The starting design was a helical minibinder of 71 residues, modelled with its second and third helices against a helix-turn-helix domain-containing protein from Sphingomonadales.

Target sequence: MPSPNRTEHLRGQDRRPTVEPITMRVPDACRYLGIGRSTLYVLIAKGEVEIIKLGSSTLVLTASLRRLVDGRREPRGGLVEGDD

Starting binder sequence: SNIAKRIKKEVKEIIKKEPNPRDAIIDLIEREFLGKGYIKLVIPIVLAIDKYPVYKLPDVIERIIKEAEAQ

Predicted complex (target, then binder):
């Protein structure tokens, strides 16, 4: 190990656990999915993305975003029959 | 109805000034309405912004706001 003369302020050692938010605001949801705002609002209107009201805030449920993506994944190649 | 007329006027100004008016109009709608109890208004307006030609948006958005006020 190197001799730590100046290691007391190692910014790279901040390894605190990161917990995925249960909810997020609209701009964060757009970043999470990689889509534009109008598309997100369309998905909310269709019920494919879920929102809640928490006090006066409108928040997107993270689980609904993950469920949307999972439901649109293509089947893996292991489902293809071996006749070819 | 004062809100509806003000928003219509601001949308017209955005259309005149902005090279990307749809995004700027969404920004306006979010600033004005995305908060306490207004998500149900924001959704139909944003859908209209995506659907209609830009020149129709001032009237369409005003109408949506007026209809929401009447409920």
């Amino acid at each position: 190990m190197p001799s730590p003369n100046r290691t007391e302020h190692l910014r790279g050692q901040d390894r605190r656990p990161t917990v995925e938010p249960i909810t997020m605001r609209v701009p964060d949801a757009c970043r999470y999915l990689g889509i534009g705002r109008s598309t997100l609002y369309v998905l909310i209107a269709k019920g494919e993305v879920e929102i809640i009201k928490l006090g006066s805030s409108t928040l997107v449920l993270t689980a609904s975003l993950r469920r949307l993506v999972d439901g649109r994944r293509e089947p893996r190649g292991g489902l293809v029959e071996g006749d070819d | 109805s004062n809100i509806a007329k003000r928003i219509k006027k601001e949308v017209k100004e955005i259309i005149k000034k902005e090279p990307n008016p749809r995004d700027a109009i969404i920004d306006l709608i979010e600033r004005e309405f995305l908060g306490k109890g207004y998500i149900k208004l924001v959704i139909p307006i944003v859908l209209a912004i995506d659907k209609y030609p830009v020149y129709k948006l001032p009237d369409v958005i005003e109408r949506i706001i007026k209809e929401a006020e009447a409920q």

From the binder's second helix, Asp23, Ile26, Asp27 and Glu30 gathered around the target's Arg37, with Glu30 also reaching the target's Tyr41. From its third helix, Ile39, Val42, Ile43, Val46, Leu47 and Asp50 lay across a target surface running from the helical stretch between Ser38 and Ala45 to the strand residues Ile51 and Thr58. All structures and binding effects described here were computed, and however plausible they look, none was measured.

The first variant put phenylalanine in place of the binder's Ile43, and was predicted to be a weaker binder. The isoleucine had rested against the target's Ile44 and Ala45, while the variant could not be placed on the target with confidence. A rigid aromatic ring may be too bulky for that spot.

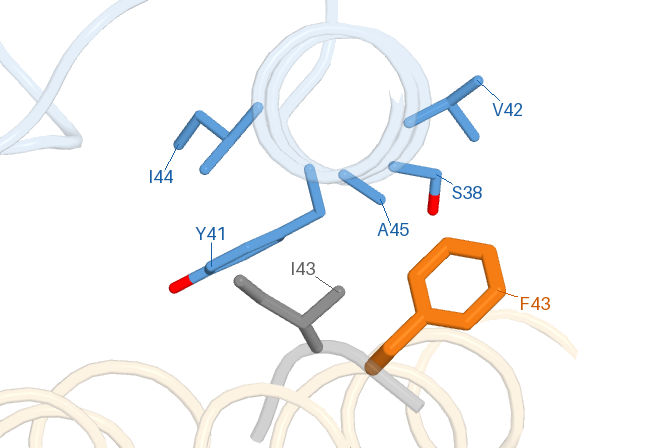
Phenylalanine in place of Ile43 near the target's Ile44 and Ala45, with the old side chain in gray, the new one in orange and target residues in blue. Throughout, dashed lines are the polar contacts of just the one model drawn; only those that persist from model to model count as bonds in the text.

Glutamine in place of the binder's Glu30 lowered predicted affinity. The glutamate had lain against the target's Arg37, formed a salt bridge with it and hydrogen bonded to the target's Tyr41. Glutamine has nearly the same shape but no charge, so the uncertain pose that resulted suggests that the charge mattered.

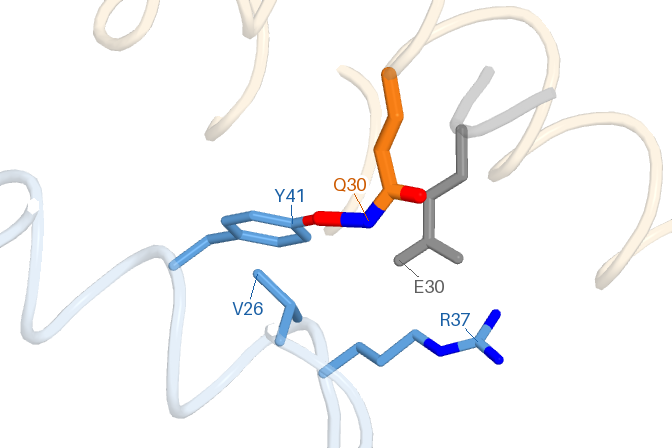
Glutamine in place of Glu30, with the target's Val26, Arg37 and Tyr41.

With aspartate in place of Glu30 and valine in place of Gly35, the binder was inferior by the score. Aspartate keeps the charge but is a carbon shorter, and might not reach both Arg37 and Tyr41 on the target. The glycine had only grazed the target's Ser56. No reliable pose emerged, and either edit could have been responsible.

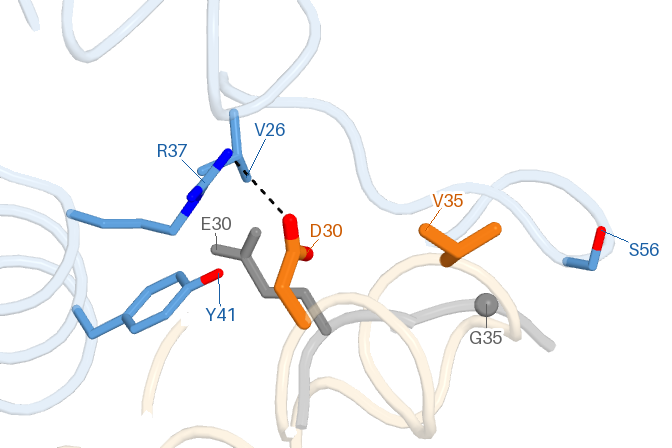
Aspartate in place of Glu30 and valine in place of Gly35, with the target's Arg37, Tyr41 and Ser56.

Tryptophan in place of the binder's Glu30, together with histidine in place of Gly35, was predicted to be damaging. Tryptophan cannot form the salt bridge to the target's Arg37, and histidine added a ring near the target's Ser56 where there had been no side chain. How this variant would sit remained unclear.

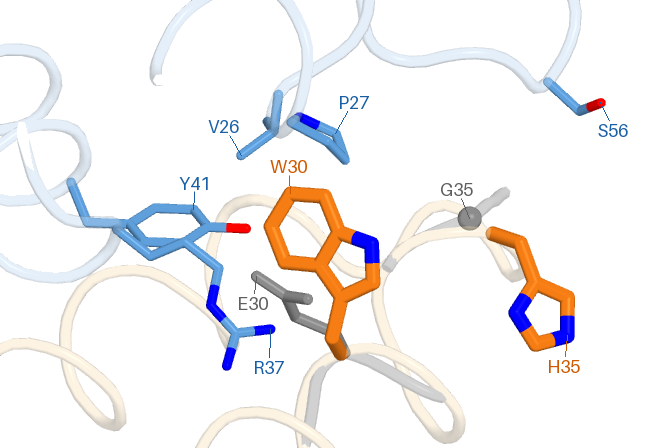
Tryptophan in place of Glu30 and histidine in place of Gly35, laid onto the earlier pose by the target's Arg37, Tyr41 and Ser56.

Next came arginine in place of the binder's Glu30 and threonine in place of Asp50, and predicted affinity was lower. The arginine would bring a positive charge up to the target's Arg37, plausibly turning attraction into repulsion. Asp50 had touched the target's Ser38, but without a dependable pose the threonine's part could not be read.

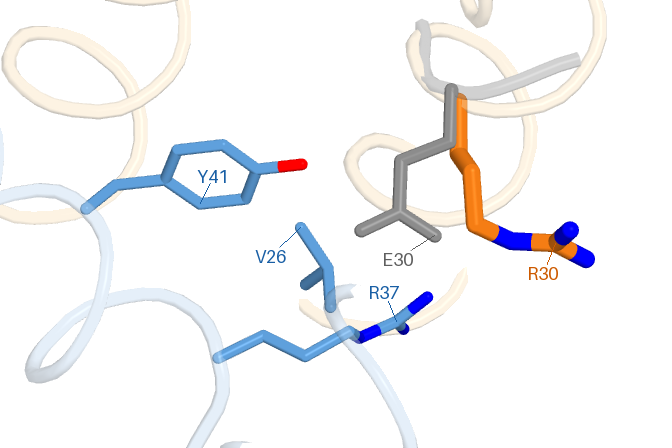
Arginine in place of Glu30, laid onto the earlier pose by the target's Arg37 and Tyr41.

A variant with tyrosine in place of Glu30 and histidine in place of Val46 was expected to be a weaker binder. It gave up the acid facing the target's Arg37 and set a polar ring where a small hydrophobic side chain had met the target's Ser38 and Tyr41. Either change might explain why its placement was doubtful.

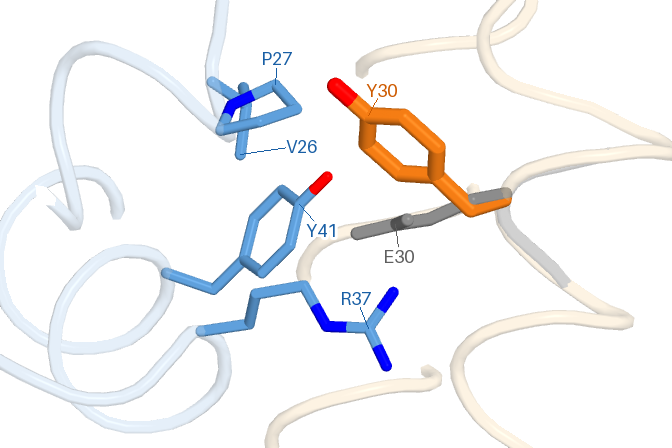
Tyrosine in place of Glu30, laid onto the earlier pose by the target's Arg37 and Tyr41.

Tryptophan in place of the binder's Leu34, with asparagine in place of Ile39, was inferior by the score. The leucine had only brushed the target's Val26 and Tyr41, whereas the isoleucine had nestled among the target's Tyr41, Ile51 and Thr58. Polar asparagine seems a poor match for that largely nonpolar patch, though the large tryptophan could also account for the lack of a convincing pose.

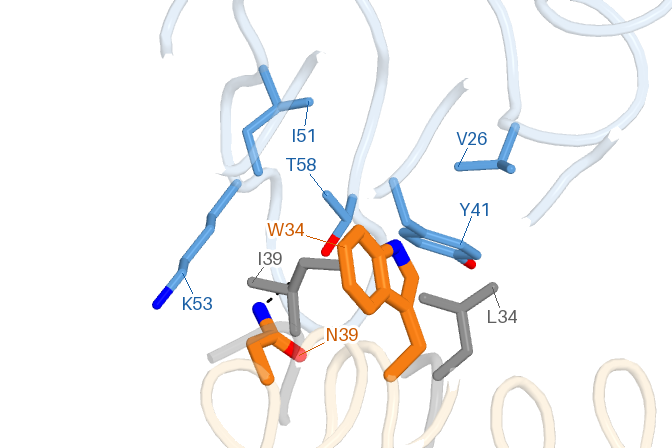
Tryptophan in place of Leu34 and asparagine in place of Ile39, with the target's Val26, Tyr41, Ile51 and Thr58.

On its own, valine in place of the binder's Gly37 was predicted to be damaging. This glycine sat in the loop between the two contacting helices, just touching the target's Ser56. Glycine allows backbone angles that branched valine resists, so a distorted turn is one possible reason the variant found no secure position.

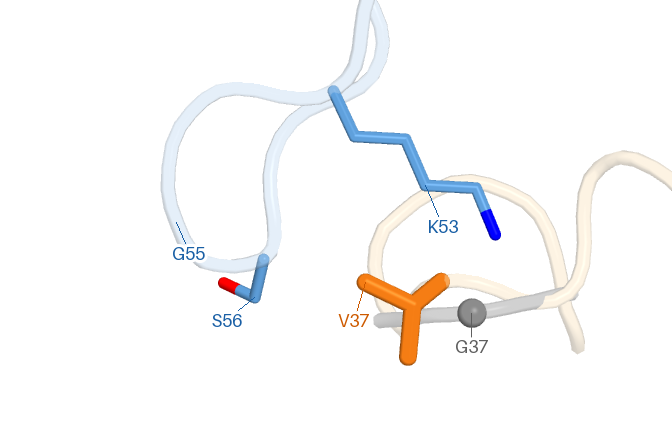
Valine in place of Gly37, with the target's Lys53, Gly55 and Ser56.

Glutamine in place of the binder's Glu30 returned alongside arginine in place of Lys36, and predicted affinity fell. The lysine had made only glancing contact with the target's Ser56, and arginine preserved its charge. The pose was uncertain, as it had been with the glutamine alone.

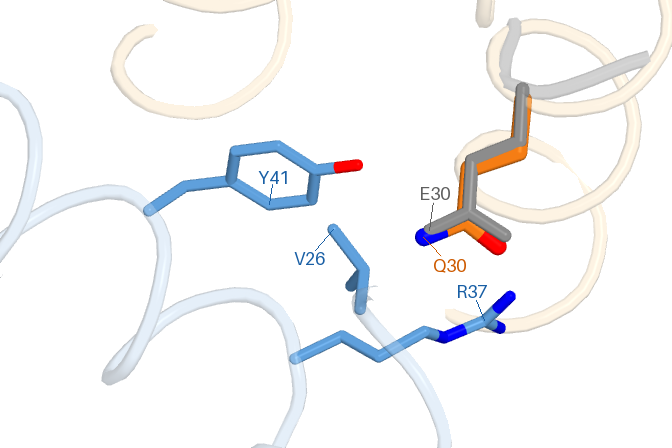
Glutamine in place of Glu30, laid onto the earlier pose by the target's Arg37 and Tyr41.

With lysine in place of Glu30 and serine in place of Lys36, the design was expected to be a weaker binder. The serine shortened a side chain at the fringe of the site, while the lysine reversed the charge facing the target's Arg37. That reversal looks the likelier cause of the unreliable pose, although the edits were not separated.

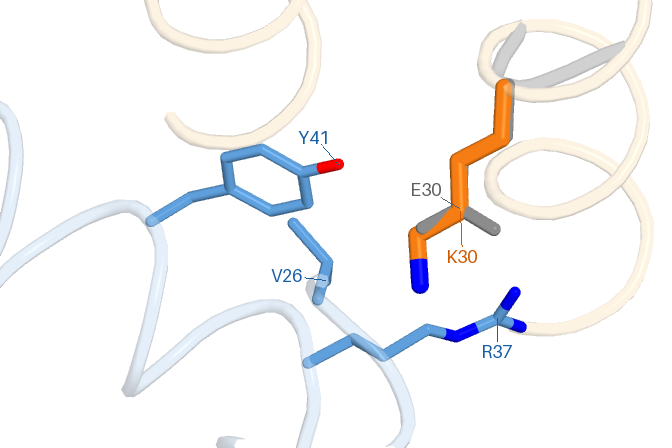
Lysine in place of Glu30, laid onto the earlier pose by the target's Arg37 and Tyr41.

Serine in place of the binder's Gly35, paired with alanine in place of Pro58, was predicted to be advantageous, and this variant took over from the starting design as the running best. Where the glycine had skimmed the target's Ser56, the serine made a hydrogen bond to it through the backbone. Elsewhere, the binder's Val46 lost touch with the target's Ser38. Position 58, in the binder's fourth helix, had no lasting contact before or after. A better seated helix end or a steadier fourth helix could each explain the gain.

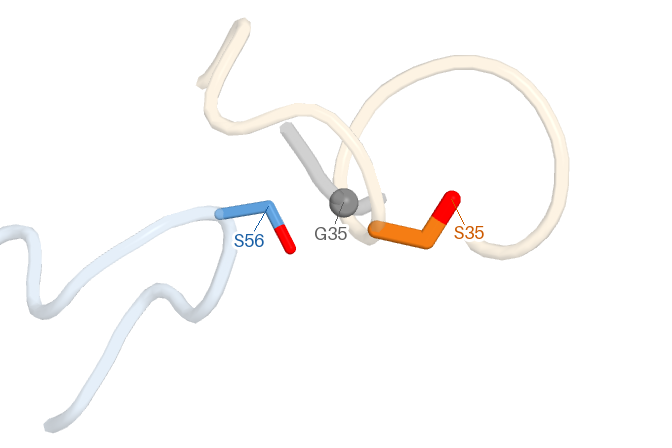
Serine in place of Gly35, with the target's Ser56.

On that new background, glutamine in place of the binder's Glu30 and alanine in place of Leu47 gave lower predicted affinity. Besides removing the charge opposite the target's Arg37, this trimmed away most of a side chain that had covered the target's Val42. The variant had no trustworthy pose.

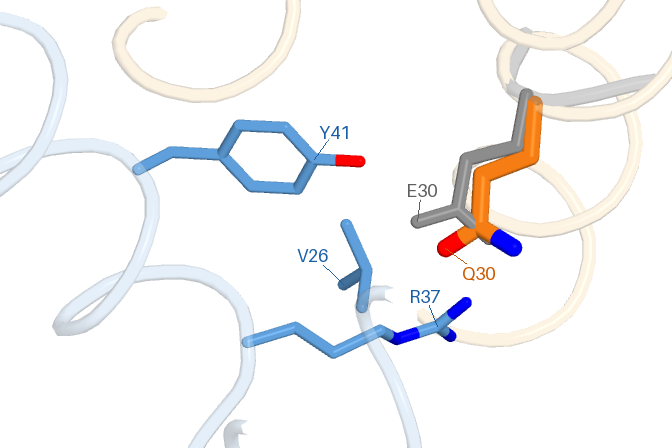
Glutamine in place of Glu30, laid onto the earlier pose by the target's Arg37 and Tyr41.

Isoleucine in place of the binder's Val42, with lysine in place of Gln71, was inferior to the running best by the score. The valine had leaned on the target's Tyr41, while the glutamine at the binder's tail made no steady contact. One extra carbon may have crowded the tyrosine, but the pose was too uncertain to show it.

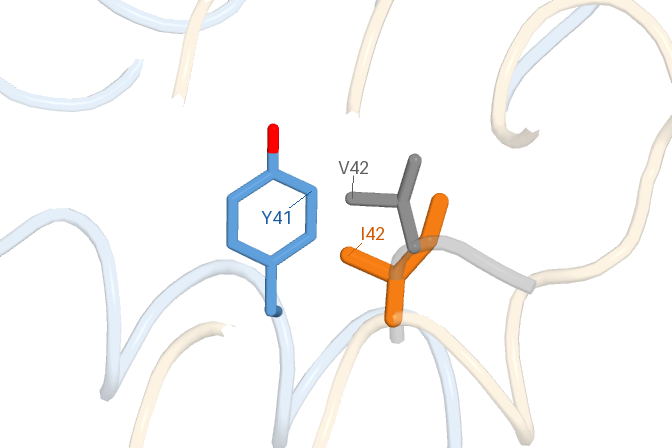
Isoleucine in place of the binder's Val42, with the target's Tyr41.

When the binder took leucine in place of Ile39 and alanine in place of Val42, predicted affinity was far lower. Both original residues had pressed against the target's Tyr41, with Ile39 extending to the target's Ile51 and Thr58. The replacements were still nonpolar, yet no clear pose was found, suggesting that shape matters here as well as hydrophobicity.

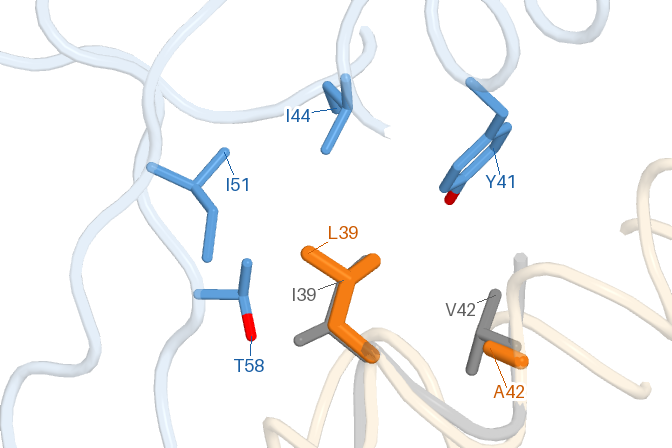
Leucine in place of Ile39 and alanine in place of Val42, laid onto the earlier pose by the target's Tyr41, Ile51 and Thr58.

Valine in place of the binder's Ile26 and valine in place of Leu47 were together predicted to be very damaging. The isoleucine had lain along the target's Arg37, and the leucine against the target's Val42. Shortening both may have loosened each contacting helix at once, which would fit the absence of a well-defined pose.

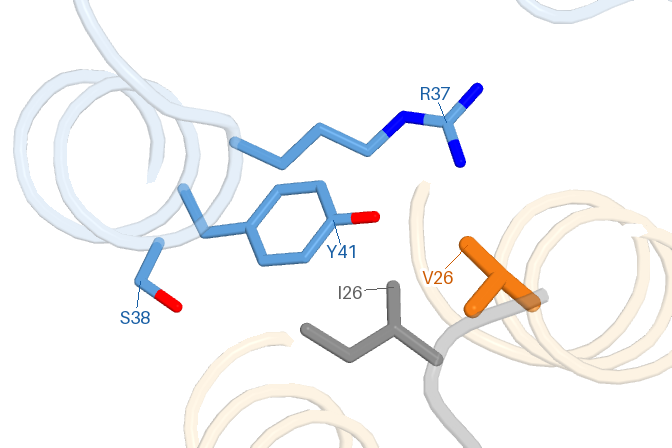
Valine in place of Ile26, with the target's Arg37, Ser38 and Tyr41.

Glutamate in place of the binder's Asp50 was expected to make a weaker binder. The longer side chain kept the aspartate's contact with the target's Ser38 and even added a hydrogen bond to it. The contacts therefore did not explain the decline, and an extra hydrogen bond was no guarantee of a predicted gain.

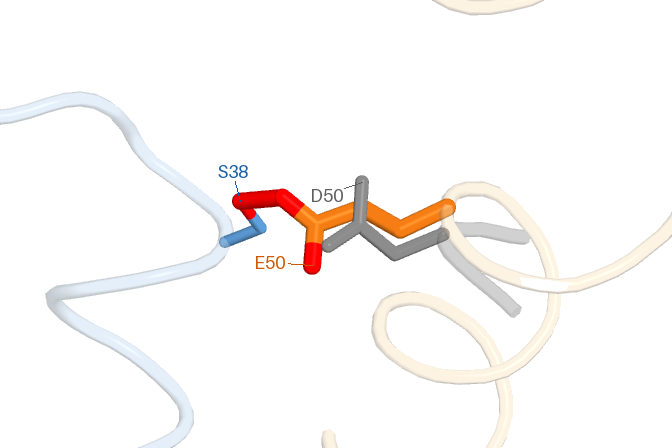
Glutamate in place of Asp50, with the target's Ser38.

Proline in place of the binder's Ala4, combined with asparagine in place of Asp50, was superior by the score and became the running best. The asparagine hydrogen bonded to the target's Ser38, which the aspartate had merely rested against. Since glutamate had also made such a bond, any benefit may have come from having a short, neutral partner for the serine. Position 4, in the first helix, stayed out of contact, but the proline could still have contributed.

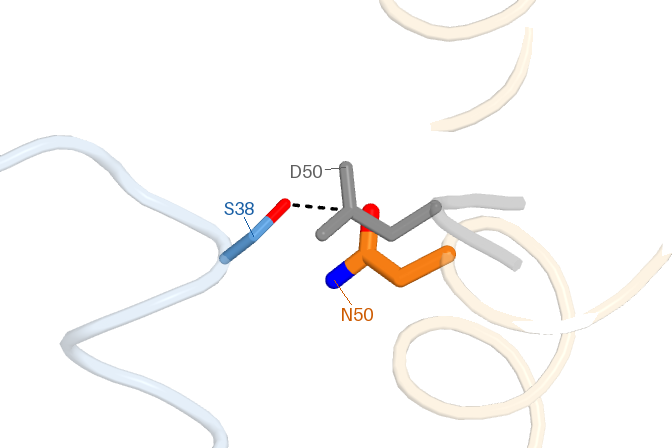
Asparagine in place of Asp50, with the target's Ser38.

With lysine in place of the binder's Pro44, predicted affinity was higher, and the edit was carried forward. Neither residue had a steady contact with the target, so the contacts offered no explanation. Proline lacks the backbone hydrogen that helices use for bonding, and replacing it may have steadied the third helix, which carried much of the interface.

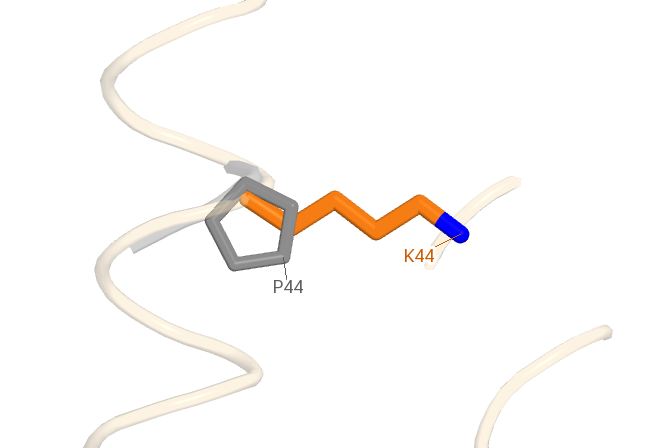
Lysine in place of Pro44, with no target residue close enough to be drawn.

Aspartate in place of the binder's Lys40 was predicted to be advantageous, making this variant the running best. The lysine had no persistent partner, whereas the aspartate formed a salt bridge with the target's Lys53. The binder's Ile39 also came to rest against that lysine, while its Gly37 lost a backbone hydrogen bond to it. Exchanging a like charge for an opposite one probably outweighed that loss.

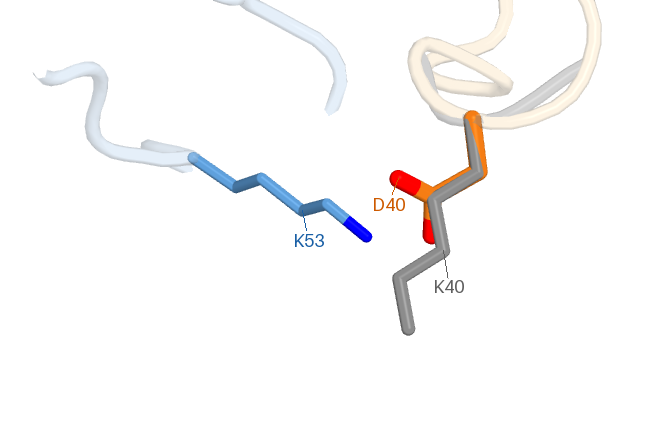
Aspartate in place of Lys40, with the target's Lys53.

That variant was the best overall, with a confidently modelled interface and a predicted affinity far higher than the starting design's. It carried Pro4, Ser35, Asp40, Lys44, Asn50 and Ala58.

Final binder sequence: SNIPKRIKKEVKEIIKKEPNPRDAIIDLIEREFLSKGYIDLVIKIVLAINKYPVYKLADVIERIIKEAEAQ

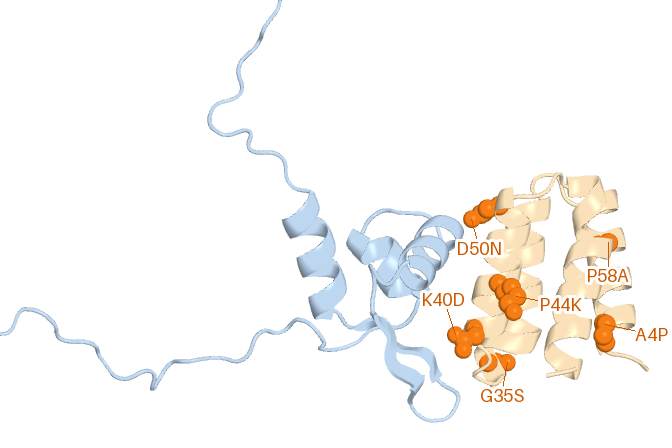
The whole final complex, with the target in pale blue, the binder in pale orange and the side chains that differ from the start as orange spheres.

For this target, the predictions favor acidic side chains opposite its basic ones. In the final model, the binder's Asp23, Asp27 and Glu30 formed salt bridges with the target's Arg37, with Ile26 alongside, and Asp40 paired with the target's Lys53. Glutamate appears best at binder position 30, where it also reached the target's Tyr41. Every variant that replaced it fared worse, though only glutamine was tried alone.

Between those charges, the predictions favor closely fitted aliphatic residues on the binder: Ile39, Val42 and Val46 around the target's Tyr41, Ile43 on its Ile44 and Ala45, and Leu47 on its Val42. Variants that made these larger, smaller or more polar all lost ground, mostly with another edit present.

At the edges, the predictions favor keeping the binder's Gly37, whose backbone ended up hydrogen bonded to that of the target's Ser56, and lysine over proline at binder position 44. Serine at 35 and asparagine at 50 are more tentative preferences, since each arrived with a second edit, and neither one's hydrogen bond featured in the final interface. The predictions argue against positive charge facing the target's Arg37 or Lys53, glutamate at binder position 50, and bulky rings where the compact hydrophobic residues sat.